Biochemist: What surface does this nanobody cover on its target, a hemoglobin from Bacteroidota?

The target sequence: MTIQEINIVKRTWKLLRDVDPQLLGDVFYRRLFLTYPSVRPMFREPMTTQYHKFVDMLSLIVSRIDRPEEVMSEIAQLAQRHERYGVKPEHYPVVGETLLWTLEQGLGNQWNNDVKQAWEACYQTLVQAMLEKA

The starting nanobody: EVQLLESGGGEVQPGGSLRLSCAASGFILGLTRMSWYRQAPGKQREWVSVINFWGRTKYAESVKGRFTISRDNAKNTLYLQMSSLRAEDTAVYYCAKTQLLFTGKLTDYWGQGTLVTVKP

Computed backbone of the complex, before any changes:
């Protein structure tokens, strides 16, 4: 990720922080299950809990993405949880596409190609670190 | 703008040591997999070493035990400590940031290189 991409991700995430986490999580998981229903059984917790975990984890990662040592433990926990649930490398593109779609809906006219590229770079950084942990 | 600037090359006697540096700007080096490559005269560029986000390292067999890759995230700088240098280590050394995006696009960033010459 470039420094500009990190700044874009932090700025645009701040714009979304005022949105109800239940609504943001609900939009994400509804889209995910609509477009890739085979992943539904991998989510074992009540969906309201899952929405909060999604938003909280993303907020924590975004706030620390410019400080690798501070974000390490969060990425390690996420990787461990995905291993326990049987998440495979082919699942990450579907999740990434869903994340970008959700951000586009939430940001509206603030969404552009630079914002899209910044979030793609952020997601790729996270996934590469998770895959390299295993 | 992403930039990689190698330094620390020079002439050294066999058995000598050098420390190469790669100053990175425009991105956070500690978030990415970083590598050293080298290209001897008349040969193809070959991989030397890699360090990943977790700090795990790997080495080409020809340099294992003699070279150490490391980084300093506070200085945004990659290092290659070279010791027990041999004539076959003579090459231009490059640091690199390479990454396959999940969109299928490969991104490559290379420095200009720094020359290491091990005199016979």
């Amino acid at each position: 990720m470039t420094i500009q991409e990190i700044n874009i991700v932090k700025r645009t995430w701040k714009l979304l922080r005022d949105v109800d986490p239940q609504l943001l999580g609900d939009v994400f998981y509804r889209r995910l299950f609509l477009t890739y229903p085979s992943v539904r059984p991998m989510f074992r917790e009540p969906m309201t809990t899952q929405y909060h975990k999604f938003v909280d984890m993303l907020s924590l990662i975004v706030s620390r993405i410019d400080r690798p040592e501070e974000v390490m433990s969060e990425i390690a926990q996420l990787a461990q949880r995905h291993e326990r649930y049987g998440v495979k490398p082919e699942h990450y593109p579907v999740v990434g596409e869903t994340l970008l779609w959700t951000l586009e809906q939430g940001l509206g006219n603030q969404w552009n190609n630079d914002v899209k590229q910044a979030w793609e770079a952020c997601y790729q950084t996270l996934v590469q670190a998770m895959l390299e942990k295993a | 703008e992403v930039q990689l600037l190698e330094s620390g090359g020079g002439e050294v006697q066999p058995g000598g040591s050098l420390r190469l540096s790669c100053a990175a700007s425009g991105f956070i080096l500690g978030l990415t997999r970083m590598s050293w490559y080298r290209q001897a005269p008349g040969k193809q560029r070959e991989w030397v070493s890699v360090i990943n986000f977790w700090g795990r390292t790997k080495y080409a067999e020809s340099v294992k035990g003699r070279f150490t890759i490391s980084r300093d995230n506070a200085k945004n700088t990659l290092y290659l400590q070279m010791s027990s240098l041999r004539a076959e280590d003579t090459a231009v050394y490059y640091c690199a940031k390479t990454q396959l995006l999940f969109t299928g696009k490969l991104t490559d960033y290379w420095g200009q290189g720094t020359l290491v010459t091990v005199k016979p």

Structural biologist: A largely helical surface, with a hydrophobic patch around target Pro68, Met72, Ile75 and Ala129, bordered by Gln124, Glu132 and Lys133. Binder Leu31, Phe53 and Trp54 cover the patch. Numbering is sequential along each chain, with no antibody scheme. All structures and outcomes here are computed, not measured.

Biochemist: What does G30W+W54Q do?

Structural biologist: Binder Gly30 grazes target Pro68, while Trp54 lies against Met72, Ile75, Ala76, Ala129, Glu132 and Lys133 and hydrogen-bonds to the Ala129 backbone. The pair is expected to hurt badly. No reliable pose emerges, plausibly because glutamine cannot replace the broad indole ring.

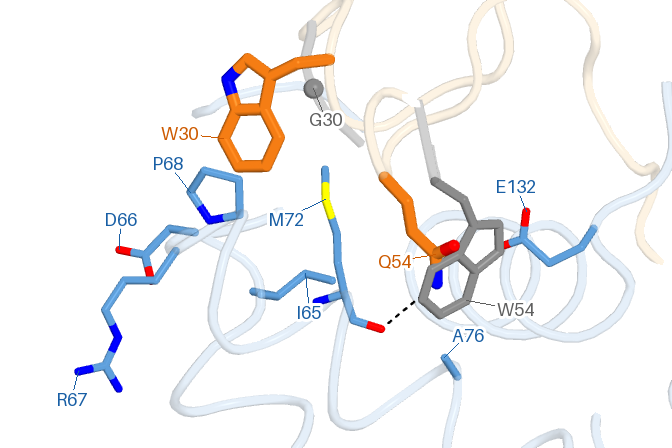
W54Q+G30W near target Pro68, Met72 and Glu132, with old side chains gray, new ones orange and target residues blue. Dashes in these pictures mark polar contacts in a single prediction; only those that persist from model to model count as bonds in the text.

Biochemist: And F53M+F102L?

Structural biologist: Binder Phe53 touches target Pro68, Val71, Met72, Ile75 and Ala129; Phe102 touches Pro93, Gln124 and Val127. This mutant is expected to help and becomes the incumbent, the design we build on. Met53 contacts target Met72, Gln128 and Ala129, and its backbone hydrogen-bonds to Glu132, while Leu102 only brushes Pro93. Flexible methionine may seat CDR2 better, though neither mutation is tested alone.

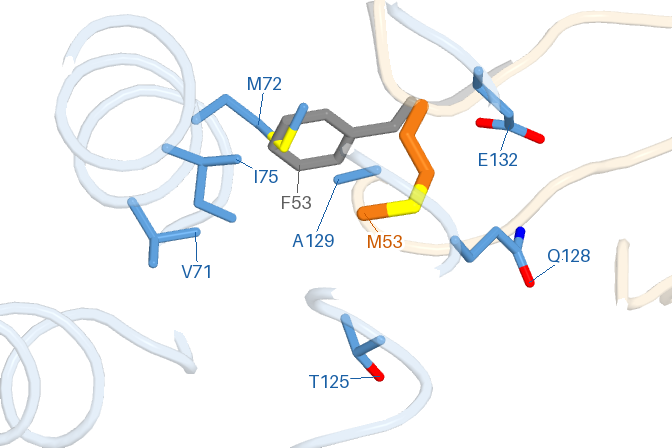
F53M among target Met72, Gln128, Ala129 and Glu132.

Biochemist: What about G30M+W54T?

Structural biologist: Binder Gly30 still skims target Pro68, and Trp54 spans the patch from Met72 to Ala129. These are expected to hurt greatly. The binder cannot be placed reliably; threonine is probably too small to stand in for tryptophan, though bulk at position 30 could also interfere.

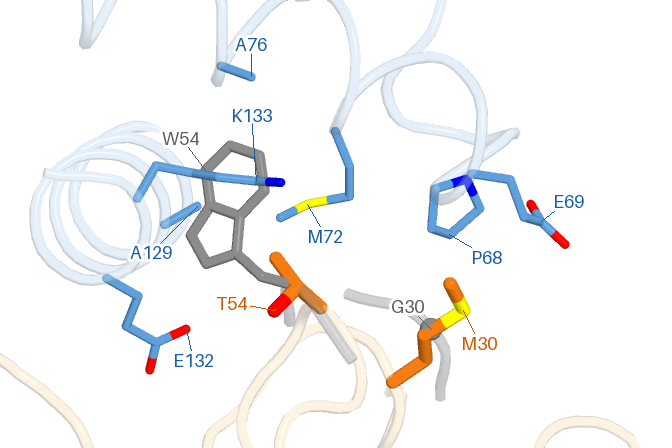
W54T+G30M near target Pro68, Met72 and Ala129.

Biochemist: How does L31R+R56N+L102W fare?

Structural biologist: Binder Leu31 rests on target Ile65, Pro68, Val71 and Met72, Arg56 hydrogen-bonds to the Glu132 and Lys133 backbones, and Leu102 brushes Pro93. Together the mutations are expected to hurt severely. The new contacts are uncertain, but placing arginine's charge among hydrophobic residues is a likely cost.

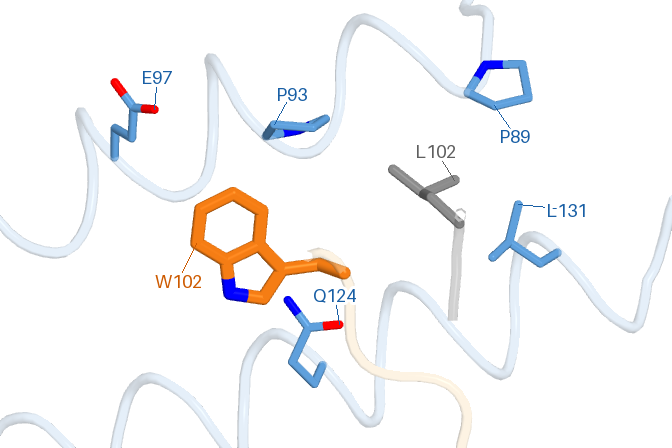
L102W, overlaid on the incumbent's pose, near target Pro93 and Gln124.

Biochemist: And L31D+N52F+R56N?

Structural biologist: Besides binder Leu31 on the patch and Arg56 at its edge, this changes Asn52, which leans on target Glu132. It is expected to hurt a great deal. No dependable pose results, and I suspect the cost of stripping water from Asp31.

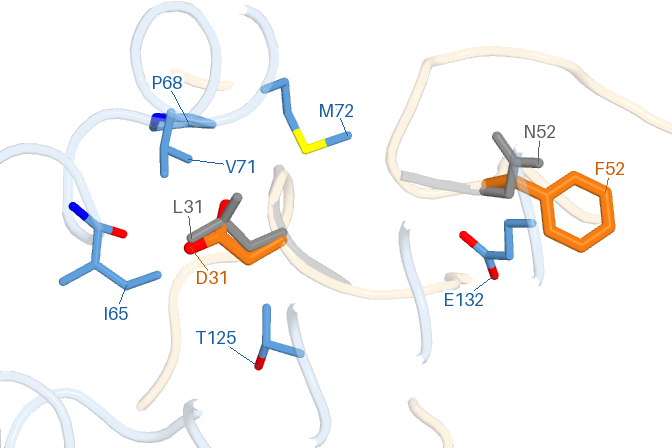
L31D+N52F, overlaid on the incumbent's pose, near target Pro68 and Glu132.

Biochemist: What happens with G26T+L31W+W54D?

Structural biologist: Binder Gly26 makes a backbone hydrogen bond with target Ile3, and Leu31 and Trp54 share Met72. The combination is expected to hurt. Thr26 merely grazes target Thr2. Trp31 reaches Ile75 and Thr125 and bonds to the Ile65 backbone. Asp54 forms a salt bridge with Lys133, which probably cannot repay the lost indole packing.

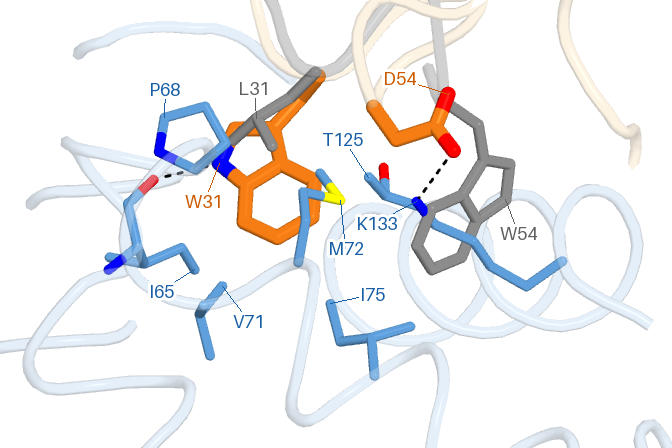
L31W+W54D with target Ile65, Met72 and Lys133.

Biochemist: And L31W+R56Y+Q99L?

Structural biologist: Binder Leu31 sits on the patch, Arg56 holds the target backbone, and Gln99 skims target Gln128. This too is expected to hurt. Trp31 again broadens its contacts and Tyr56 hydrogen-bonds to target Lys133, but Leu99 finds no lasting partner and binder Asn73 loses its bond to Glu69. The larger ring may nudge the binder out of position.

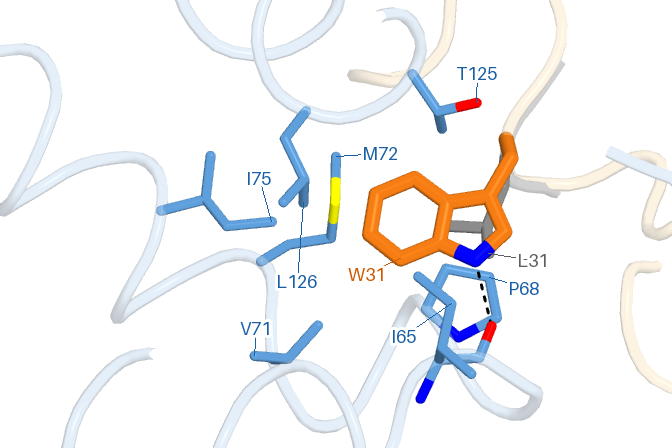
L31W among target Ile65, Pro68, Ile75 and Thr125.

Biochemist: What of R33K+L102I?

Structural biologist: Binder Arg33 forms a salt bridge with target Glu132, and Leu102 hardly reaches Pro93. Little change is expected, so the incumbent stays. Lys33 touches Glu132 without the bridge, while Ile102 settles against target Gly96, Leu100, Tyr123 and Gln124. Gains and losses may cancel.

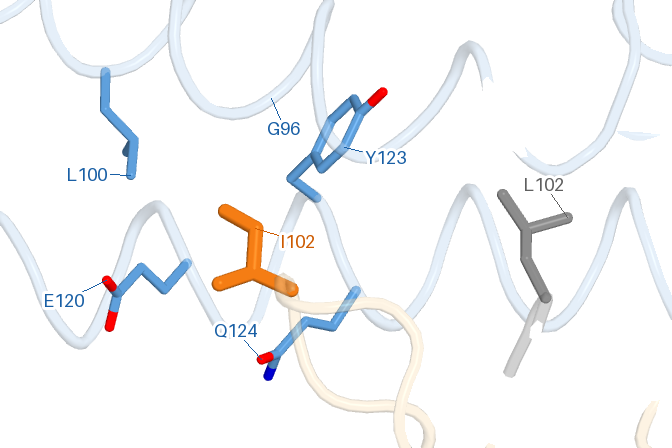
L102I near target Leu100, Tyr123 and Gln124, with the old binder overlaid on the new pose.

Biochemist: And W54I+R56D+T98Y?

Structural biologist: Binder Trp54 covers the patch, Arg56 bonds to the backbone of target Glu132 and Lys133, and Thr98 grazes Gln128. The set is expected to hurt sharply. There is no trustworthy pose; isoleucine offers less surface, and Asp56 may repel target Glu132.

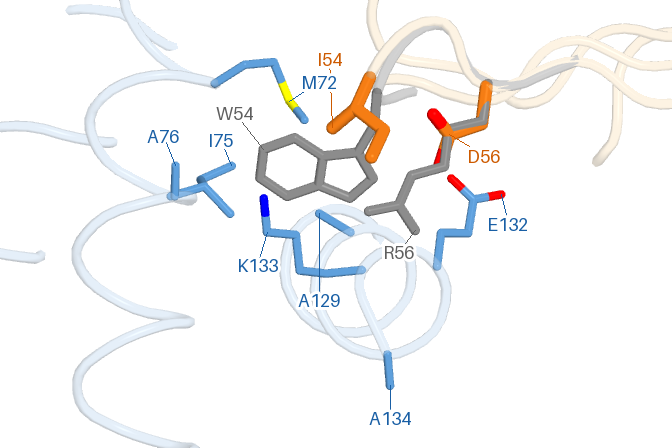
W54I+R56D, overlaid on the incumbent's pose, near target Met72, Glu132 and Lys133.

Biochemist: How about R33E+L102F?

Structural biologist: Binder Arg33 pairs with target Glu132, and Leu102 lightly touches Pro93. This mutant is expected to hurt badly. Its placement is uncertain, but charge reversal beside Glu132 is the likelier cause, since the starting binder accommodates Phe102.

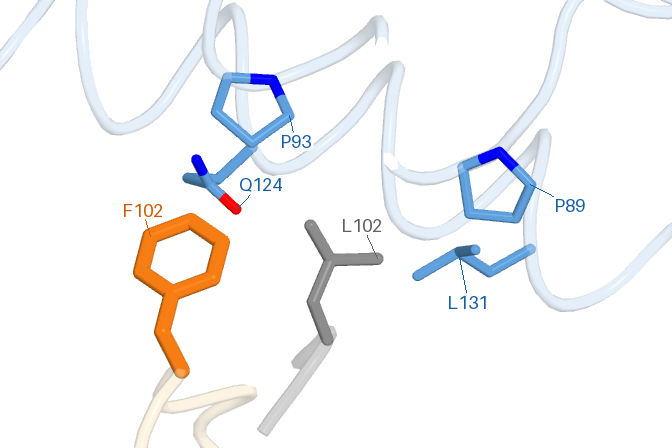
L102F, overlaid on the incumbent's pose, near target Pro93 and Gln124.

Biochemist: And R56Y+Q99Y?

Structural biologist: Binder Arg56 bonds to the backbone of target Glu132 and Lys133, while Gln99 just reaches Gln128. The tyrosines are expected to hurt. Tyr99 meets target Gln124, but Tyr56 makes only glancing contact and binder Met53 loses its bond to Glu132. The missing hydrogen bonds probably outweigh the added packing.

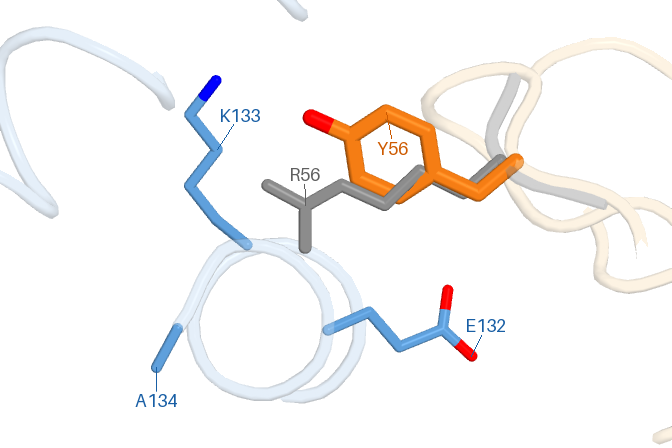
R56Y beside target Glu132, Lys133 and Ala134.

Biochemist: What does T32S+L106Y do?

Structural biologist: Neither binder Thr32 nor Leu106 touches the target steadily. Yet the pair is expected to help, giving a new incumbent. Ser32 stays out of contact, Tyr106 brushes target Gln128 and Leu131, and binder Ile28 gains a backbone bond with Met1. These small changes do not clearly explain the gain.

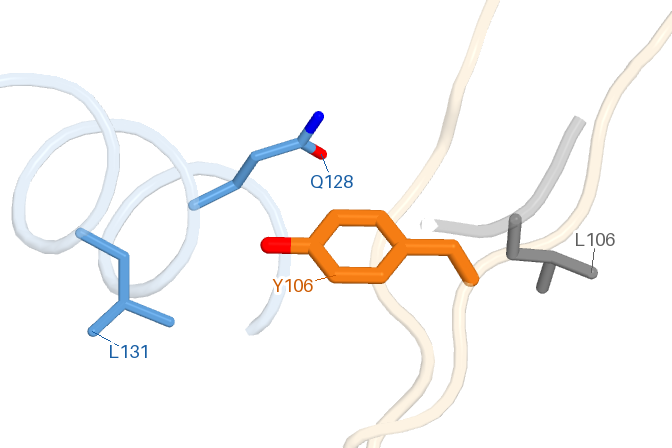
L106Y near target Gln128 and Leu131, with the old binder overlaid on the new pose.

Biochemist: And I28L+L102F+D108L?

Structural biologist: Binder Ile28 contacts target Met1, Ile3 and Ile6; Leu102 now lies against Glu120, Tyr123 and Gln124; Asp108 has no steady partner. The mutations are expected to help, and all are carried forward. Leu28 touches target Ile6, Asp66 and Pro68, and Phe102 adds target Gly96 and Leu100. Binder Leu101 gains a backbone bond to Gln124. Fuller packing may be responsible, though Leu108, still off the interface, could act indirectly.

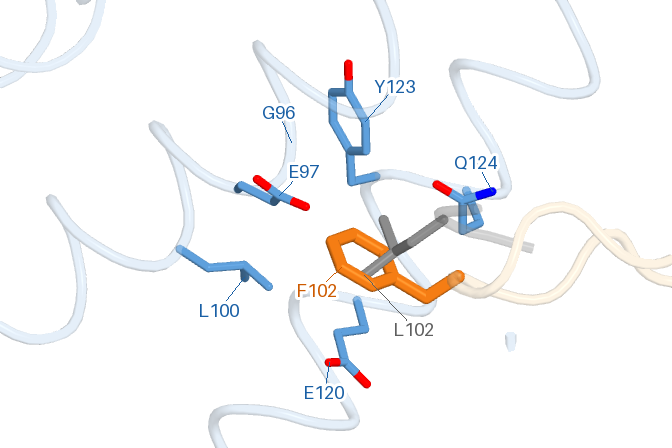
L102F among target Gly96, Leu100, Tyr123 and Gln124.

Biochemist: What about L31V+Y106D?

Structural biologist: Binder Leu31 presses on target Ile65, Pro68 and Met72, and Tyr106 skims Gln128 and Leu131. Replacing them this way is expected to hurt greatly. No clear pose forms; valine may be too short, or Asp106 may unsettle CDR3.

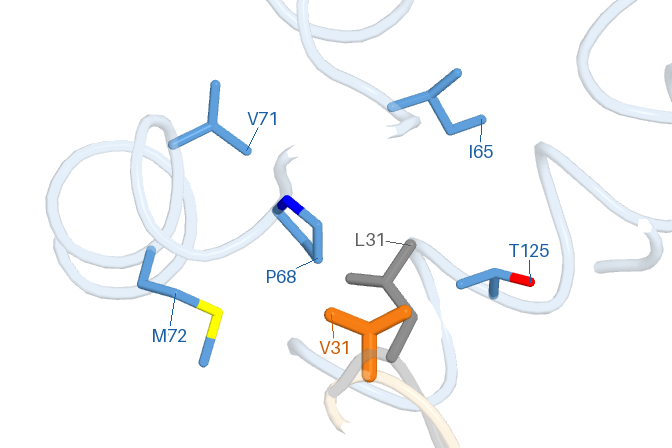
L31V near target Ile65, Pro68 and Met72.

Biochemist: And L31T+Y106K?

Structural biologist: The same contacts are at stake, and again the mutant is expected to hurt severely, leaving no reliable pose. Threonine is short and branched like valine, but both mutants also put a charge at binder position 106, so the causes remain entangled.

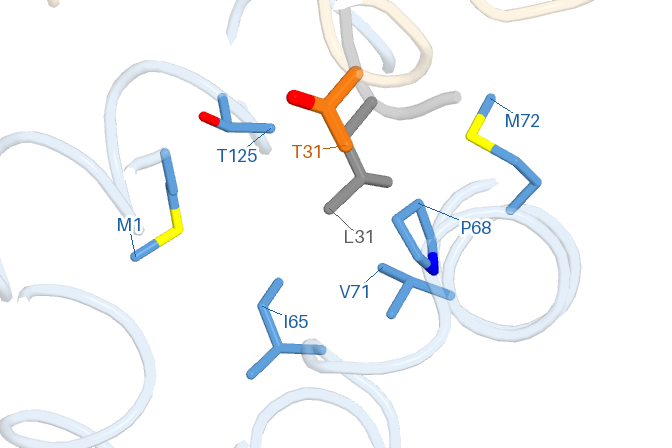
L31T near target Ile65, Pro68 and Val71.

Biochemist: How does M53F+L108E fare?

Structural biologist: Binder Met53 touches target Met72, Gln128, Ala129 and Glu132, while Leu108 has no lasting contact. The pair is expected to hurt a great deal. Phe53 shifts toward target Pro68 and Ile75 and lacks the Glu132 bond, and binder Thr98 loses its backbone bond to Gln128. The ring may displace neighboring loops, though Glu108 could contribute.

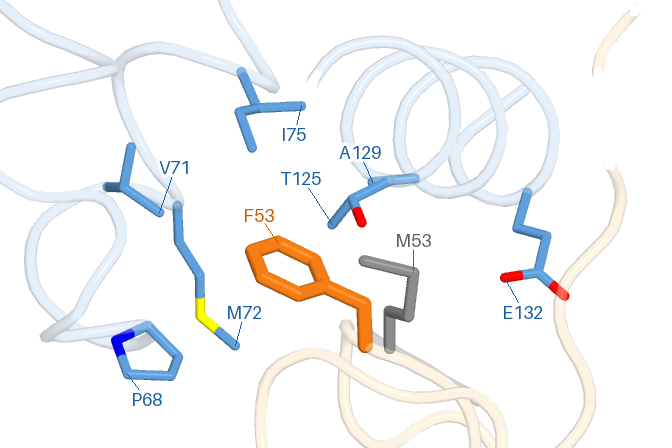
M53F among target Pro68, Met72, Ile75 and Ala129.

Biochemist: And R33Y+M53V+T107V?

Structural biologist: Binder Arg33 and Met53 both engage target Glu132; Thr107 makes no steady contact. This is expected to hurt badly. Tyr33 touches Glu132 without a salt bridge, Val53 keeps only Met72 and Ala129, and Val107 stays clear. A looser hold on Glu132 is a plausible reason.

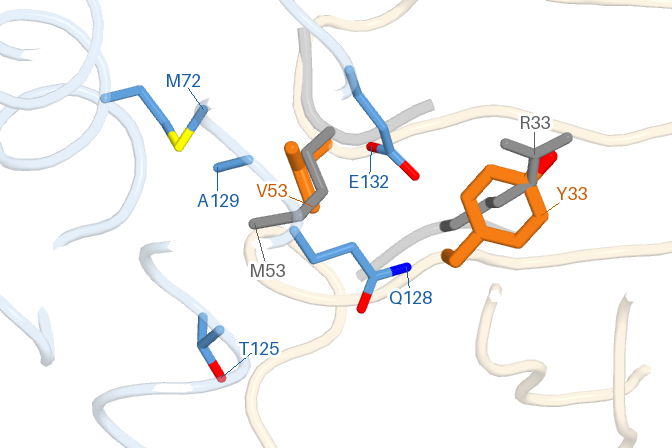
M53V+R33Y near target Met72, Ala129 and Glu132.

Biochemist: Which design comes out best overall?

Structural biologist: The one carrying I28L+T32S+F53M+L106Y+D108L, with binder Phe102 restored. It is predicted to be far better than the start, and its interface is modelled with confidence.

Its sequence: EVQLLESGGGEVQPGGSLRLSCAASGFLLGLSRMSWYRQAPGKQREWVSVINMWGRTKYAESVKGRFTISRDNAKNTLYLQMSSLRAEDTAVYYCAKTQLLFTGKYTLYWGQGTLVTVKP

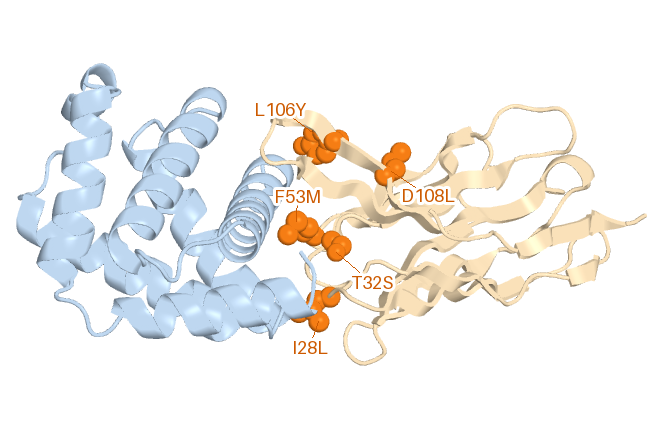
The final complex, target pale blue and binder pale orange, with side chains that differ from the start as orange spheres.

Biochemist: So what does this target want from a binder?

Structural biologist: The predictions favor a closely fitted hydrophobic center: binder Leu31, flexible Met53 and broad Trp54 around target Met72. On one flank, binder Leu28 covers target Ile6 and Pro68. On another, a hydrophobic residue at binder position 102, here phenylalanine, meets target Leu100 and Tyr123, while the CDR3 backbone bonds to Gln124 and Gln128. At the polar edge, they favor binder Arg33 pairing with target Glu132, though lysine seems tolerable, and Arg56 bonding to the Lys133 backbone.

They disfavor replacing binder Trp54 or Arg56, putting charged, shorter or much larger side chains at position 31, and bringing acidic residues near target Glu132. Since every mutant combines mutations, each of these preferences is an inference.